# A nanobody against the strand face of a DUF2218 protein

A surface built from small side chains gives a binder little to grip. On the DUF2218 domain-containing protein from Fulvimarina, the site in question was a set of strands rich in alanine, serine and threonine, bordered by the two ends of the chain. The chemical problem was how to cover its small nonpolar patches while satisfying the hydroxyls among them. All structures and binding effects described here were computed, and none was measured.

Target sequence: MPASSTTFQTENATRYKQAMAKHFGHKIPVEETESAAVLGFEIGSGTIAITGDGLALTASSASADDLATIEDVLERHLERFAFREEFPKLHWQRAEAGEEG

Starting nanobody: EVQLAESGGGLVEPGGSLRLSCAASGRIAVIVAMGWGRQAPGKQRELVATIYVGGNTNYVDSVKGRFTISRDNAKNTVYLQMNSLKPEDTAVYYCNAYYVGTDGVLRNSWGQGTQVTVSS

Modelled complex:
């Protein structure tokens, strides 16, 4: 199953995770913990995870087109909540060892 | 890095059942997927069952209807209930975790394996 991730360095990781979880929770199933939010899109899954330096976002889907859609949705919403910071173009990377490891 | 602690393997007669478990621990920010692969002697490892963070599952055709993967999100633990076991299910079963570490890097890691032997 295609999956990808990216990172965003910020001191406001908790605030942005909570804001995104709240926003999407009005529309789709969301599971939130202290360190992560899991977004249940119709076309796949997204996650927002707190890391040592900020956030990691992940996307997963059965389809490369749907994967790209989830990536775009996550990035655009994070950019909106991070309006007070410079927001770079995020670089999404595929997992190292697909389905084999 | 992640540690994967597998258990539940063993020797069982055809038609029997086993339940495998695997707990993931370490520097994990989020688990994206967990699952099981297996490797029989002289063969390449094949992915058997996967459960994704959103709850979706995937199985190789040869185990559909016989194996069920499930998870406990609070414990980063995955289970594989194996029913109606056949001699062809004999293999070393490896836990697999697809996760983002606390350093933000997406990784795919395998455990040390647990032997499952189905023999009359």

Residues were numbered sequentially along each chain, without an antibody numbering scheme, and belong to the nanobody unless assigned to the target. Each step made one or more swaps in the baseline, the best design up to that point.

## CDR2 and its neighboring loops

Step 1 combined Y52->I and V53->I in CDR2, where Y52 had rested on target M1 and V53 on target V38 and T47. Binding was evaluated for the pair, which hurt it in the prediction. No reliable pose emerged, so neither the new contacts nor the responsible swap could be identified.

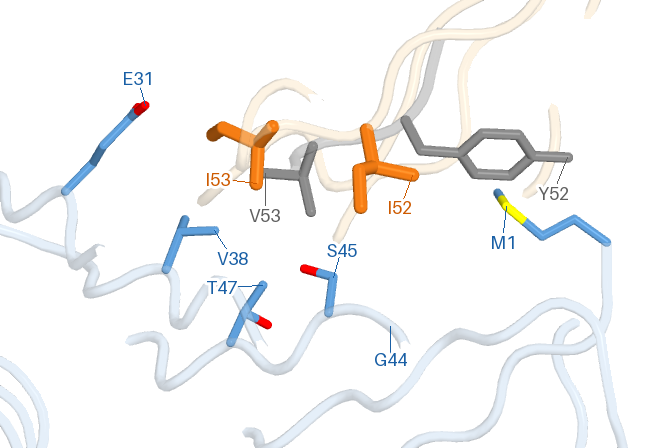
Y52->I and V53->I near target M1, V38 and T47, with old side chains in gray, new ones in orange and target residues in blue. Dashes in these pictures mark polar contacts in a single prediction; a bond that most other predictions lack is treated as absent in the text.

Step 2 paired Y52->K, again at the contact with target M1, with G104->N, at a CDR3 glycine that grazed target T7, T51 and A56. With these swaps, the target was expected to be held far more weakly. The pose was again too uncertain to supply a reason.

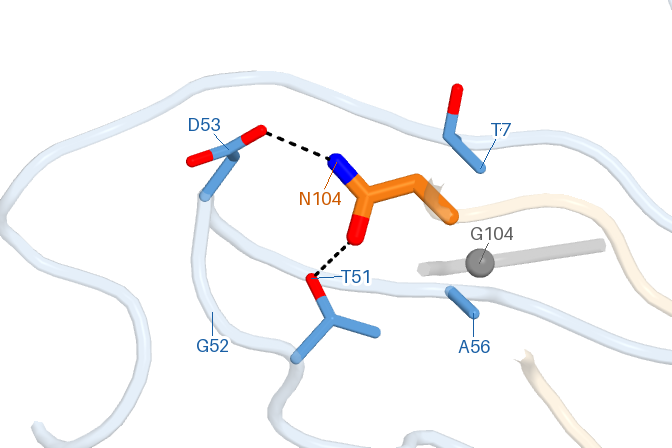
G104->N with target T7, T51 and A56.

Step 3 joined Y52->D to A29->L in CDR1. The tyrosine lay on target M1, while the alanine only brushed target S35, A36, A49 and I50. Per the model, the pair probably raised affinity greatly, and it became the baseline. L29 settled on target A49 and I50. D52 kept the M1 contact and hydrogen-bonded to target S45 and S60, while N56 and the G54 backbone also bonded to S45. A short carboxylate plausibly suited these hydroxyls, although the two swaps shared the credit.

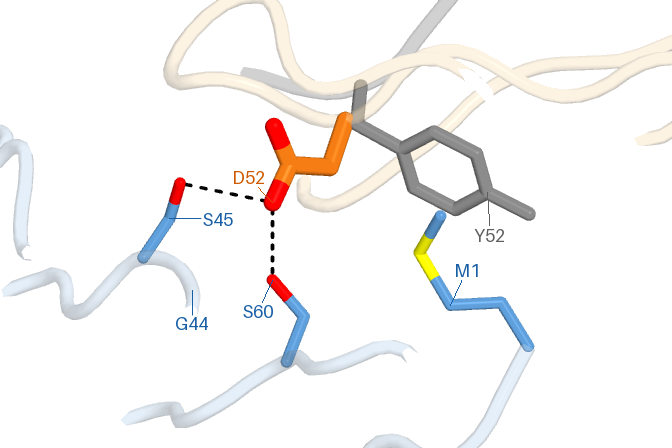
Y52->D with target M1, S45 and S60.

## CDR1 and the tip of CDR3

Step 4 made the swap L29->F, replacing the leucine that lay against target A49 and I50. Versus the baseline, the variant was predicted to bind about equally well, and leucine stayed. The ring moved to target T51 while V30 picked up target A49, suggesting that one contact had been traded for another.

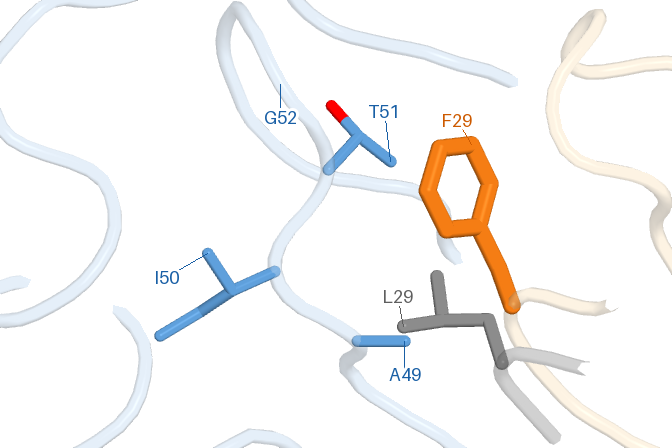
L29->F with target A49, I50 and T51.

Step 5 introduced G104->P and S109->N. The glycine had skimmed target S5, T7, T51 and A56, and the serine target G98 and E99. In the computed evaluation, the pair neither helped nor hurt binding appreciably, and it was not kept. P104 leaned on target T7, and N109 bonded to the backbone of target G98 and E99. Bonds to a presumably mobile tail may have been worth little.

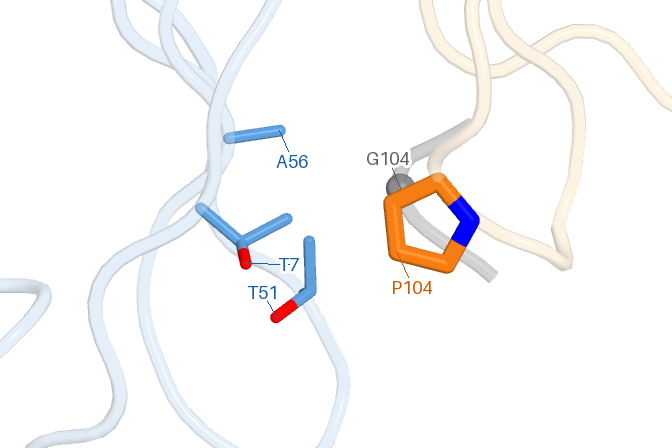
G104->P with target T7, T51 and A56.

Step 6 tried V32->I at a CDR1 valine seated on target T58. Had it been adopted, the predicted hold on the target would have been weaker. Isoleucine retained T58 and also reached target A3, so the extra carbon may have crowded a space that valine already filled.

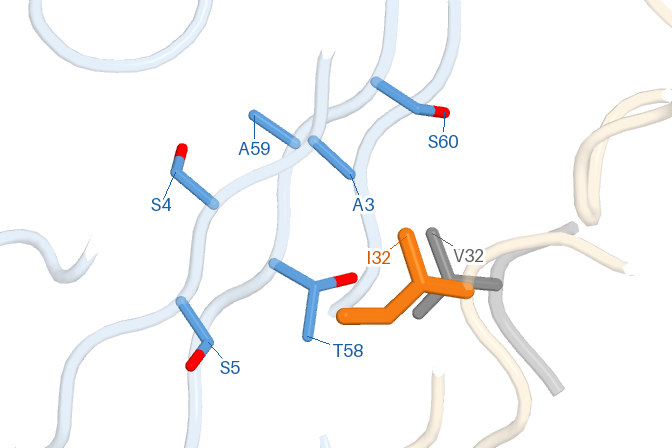
V32->I with target A3, T58 and S60.

## The flank of CDR3 and the CDR2 turn

In step 7, L106->H replaced a leucine that nestled against target A3, S4 and A95 and made a backbone-to-backbone hydrogen bond with target E96. According to the model, the swap probably lowered affinity sharply. Histidine touched and bonded to target S5 but gave up the leucine's contacts. Leucine had apparently bridged the target's first strand and its tail in a way the polar ring could not.

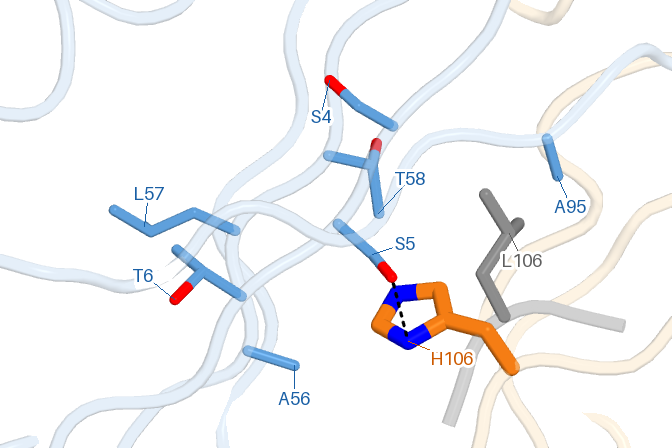
L106->H with target S4, S5 and A95.

Step 8 combined L106->S, at the same leucine, with G54->Q, at a glycine whose backbone bonded to target S45. Against the baseline, this design was predicted to bind worse. Q54 lay along target V38, G40 and S45 without that bond, and S106 offered only a hydrogen bond to target S5. Either loss could have been responsible.

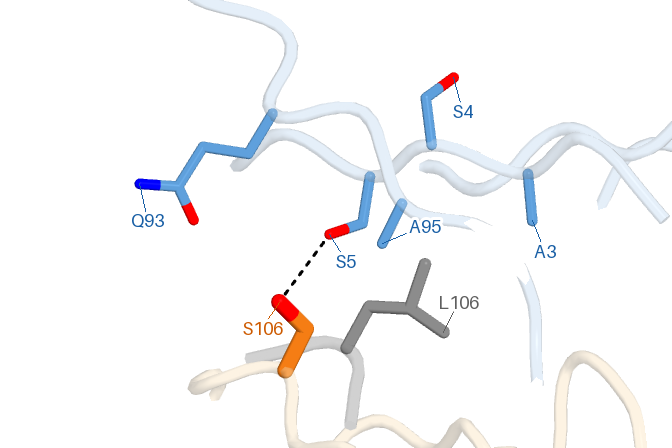
L106->S with target A3, S4, S5 and A95.

Step 9 brought in L29->R and G54->K, at the contact with target A49 and I50 and the backbone bond to target S45, respectively. The pair severely hurt predicted binding and left no trustworthy pose. Long cationic side chains may have been ill suited to these uncharged partners, but their effects could not be separated.

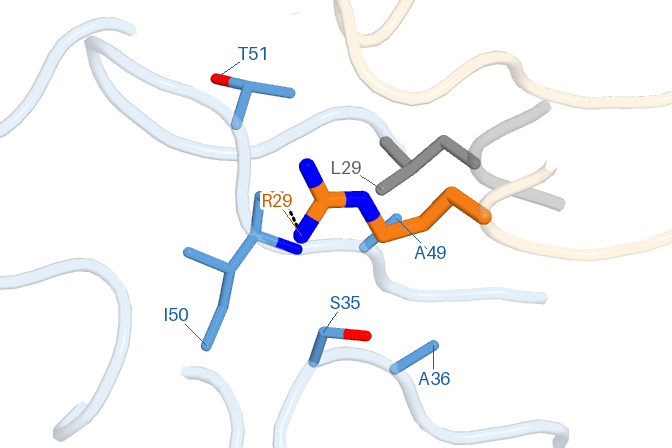
L29->R with target A36, A49 and I50.

Step 10 tested Y98->W at a CDR3 tyrosine that rested on target A95. With tryptophan in place, the target was expected to be held more weakly. The larger ring kept A95 and added target E96, so the contacts offered no clear explanation.

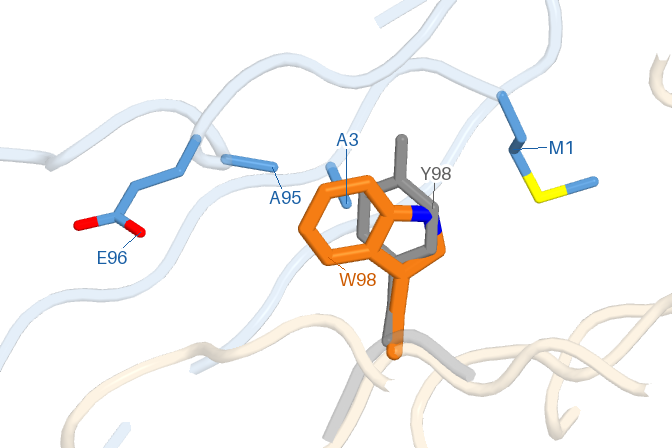
Y98->W with target A95 and E96.

## CDR3 and the margins of CDR2

Step 11 was T102->A, at a threonine in only glancing contact with target T51 and G52. The model indicated that it probably boosted affinity, and it joined the baseline. Alanine made equally little contact, but V100 now lay on target T58 and the G104 backbone bonded to target S5. The benefit seemed indirect, perhaps because removing a branched side chain let the loop settle.

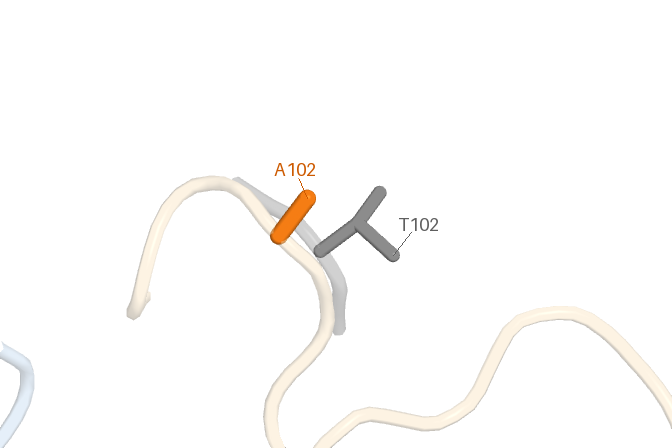
T102->A, with no target residue near enough to be drawn.

Step 12 coupled T57->Y, at a position with no lasting target contact, to V100->N, at the valine on target T58. Relative to the baseline, the modelled design bound worse. Y57 found no partner, N100 merely grazed target S5 and T58, and V53 lost target T47. The loss of nonpolar cover over T58 was a plausible cause, though it was not isolated.

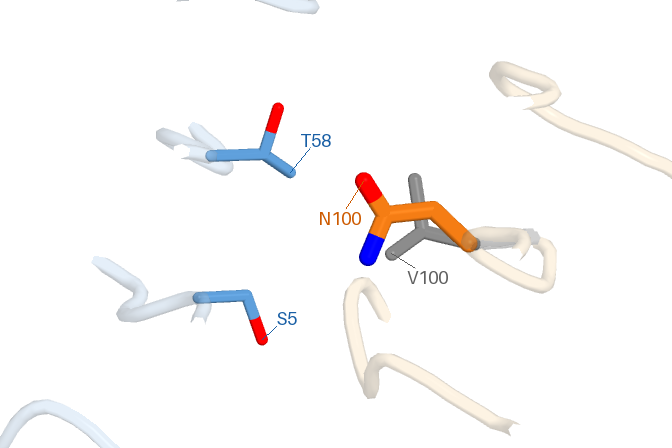
V100->N with target S5 and T58.

Step 13 returned to the tyrosine on target A95 with Y98->N. This neither helped nor hurt computed binding to any clear degree, and tyrosine remained. Asparagine scarcely reached target M1, A3 and A95, implying that the ring's packing contributed little on balance.

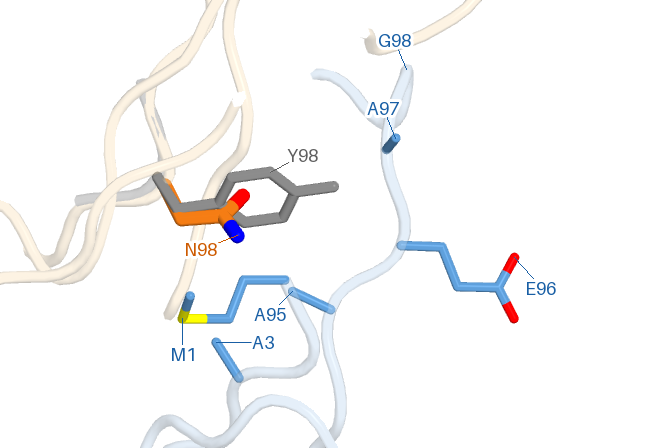
Y98->N with target M1, A3 and A95.

Step 14 made G54->F and L106->M together. The glycine backbone had bonded to target S45, while the leucine covered target A3, S4 and A95 and bonded through its backbone to target S5. Adopting them was predicted to loosen the hold on the target. The pose shifted: F54 spread over target P29 to E31 and V38 to G40, and M106 kept only target A3. D52 lost target M1 and S45, and V32 lost target T58. The new patch apparently failed to repay the displaced contacts.

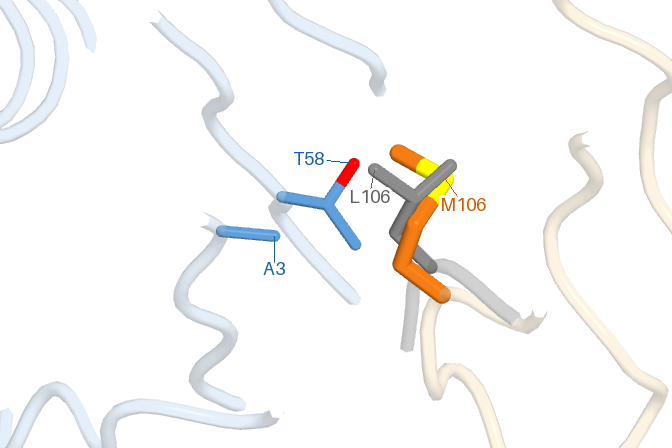
L106->M with target A3 and T58, the old binder laid onto the new pose.

## Around target M1, T58 and the tail

Step 15 combined N58->I, where asparagine had only brushed target M1, with V100->L, at the valine on target T58. By the model's estimate, the pair probably increased affinity, and it was carried forward. I58 packed against target M1 and A62, A33 also met M1, and L100 extended over target A56 as well as T58. Together, these nonpolar contacts seemed to outweigh the loss of the V53 contact with target T47 and the G104 bond to target S5.

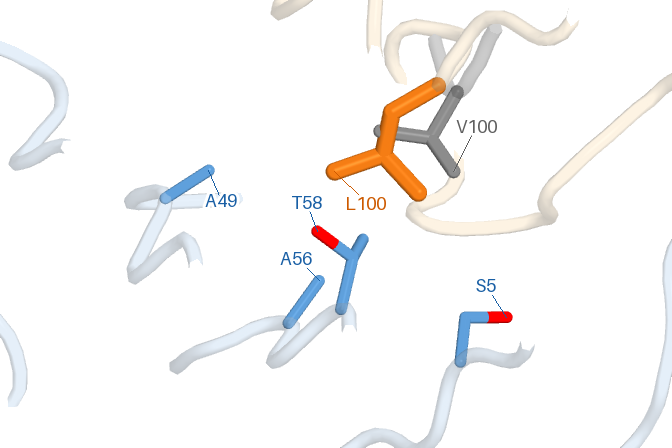
V100->L with target A56 and T58.

Step 16 paired D52->S with L106->P. The aspartate had touched target M1 and bonded to target S45 and S60. The leucine had covered target A3, S4, S5 and A95, with its backbone bonded to target E96. Versus the baseline, predicted binding was far worse. S52 kept M1 and S45 but lost S60, and P106 hardly met S5. Proline, which has no backbone NH, also lost the E96 bond. A new salt bridge from R45 to target E100 evidently did not compensate.

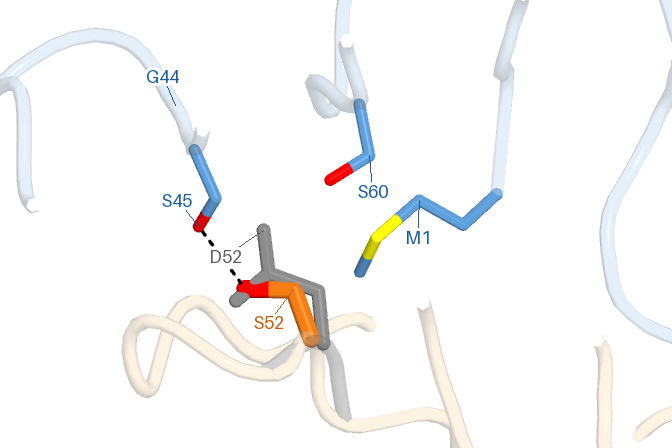
D52->S with target M1, S45 and S60.

Step 17 used Y98->F to remove the hydroxyl from a ring then lying on target A3 and A95. The swap hurt binding in the calculation. Phenylalanine additionally reached target E96 and A97, while A33 lost target M1, L100 lost target A56 and V105 lost target E96. As with tryptophan, a ring drawn toward E96 may have disturbed the fit, a cost that asparagine avoided.

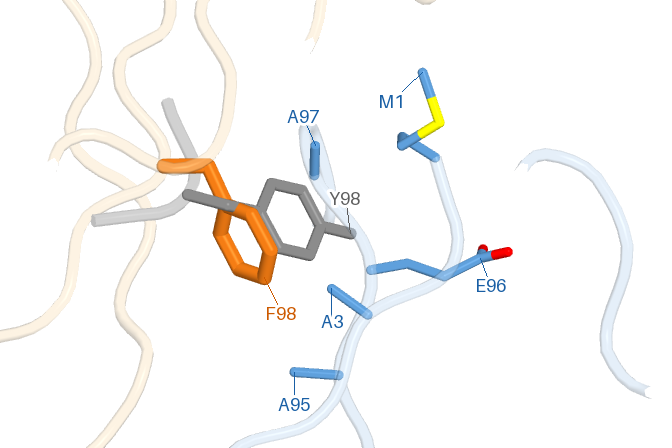
Y98->F with target A3, A95, E96 and A97.

## What the target wants

The best design was that of step 15, carrying A29->L, Y52->D, N58->I, V100->L and T102->A. It had a confidently modelled interface and was predicted to bind far better than the starting nanobody.

Final nanobody: EVQLAESGGGLVEPGGSLRLSCAASGRILVIVAMGWGRQAPGKQRELVATIDVGGNTIYVDSVKGRFTISRDNAKNTVYLQMNSLKPEDTAVYYCNAYYLGADGVLRNSWGQGTQVTVSS

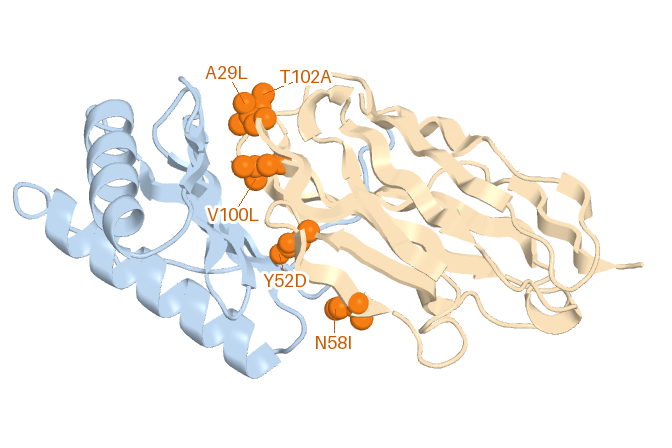
The whole final complex, with the target in pale blue, the binder in pale orange and side chains that differ from the start as orange spheres.

The predictions favored a compact polar center in CDR2: aspartate at 52 bonding to target S45 and S60, supported by N56 and the backbone of G54. Around it they favored aliphatic side chains, with I58 on target M1 and A62, V32 on target T58, and L100 across target A56 and T58. Leucine at 106 tied the target's first strand to its tail, and every design that replaced it fared worse. Alanine was preferred to threonine at 102, whereas position 29 accepted leucine or phenylalanine and position 98 tyrosine or asparagine.

The predictions disfavored extra bulk at 32 and tryptophan or phenylalanine at 98. Designs with a side chain at 54, asparagine at 100 or added positive charges also fared worse, although those swaps were seen only in combinations. Added contacts, especially with the target's tail, were no dependable sign of tighter predicted binding.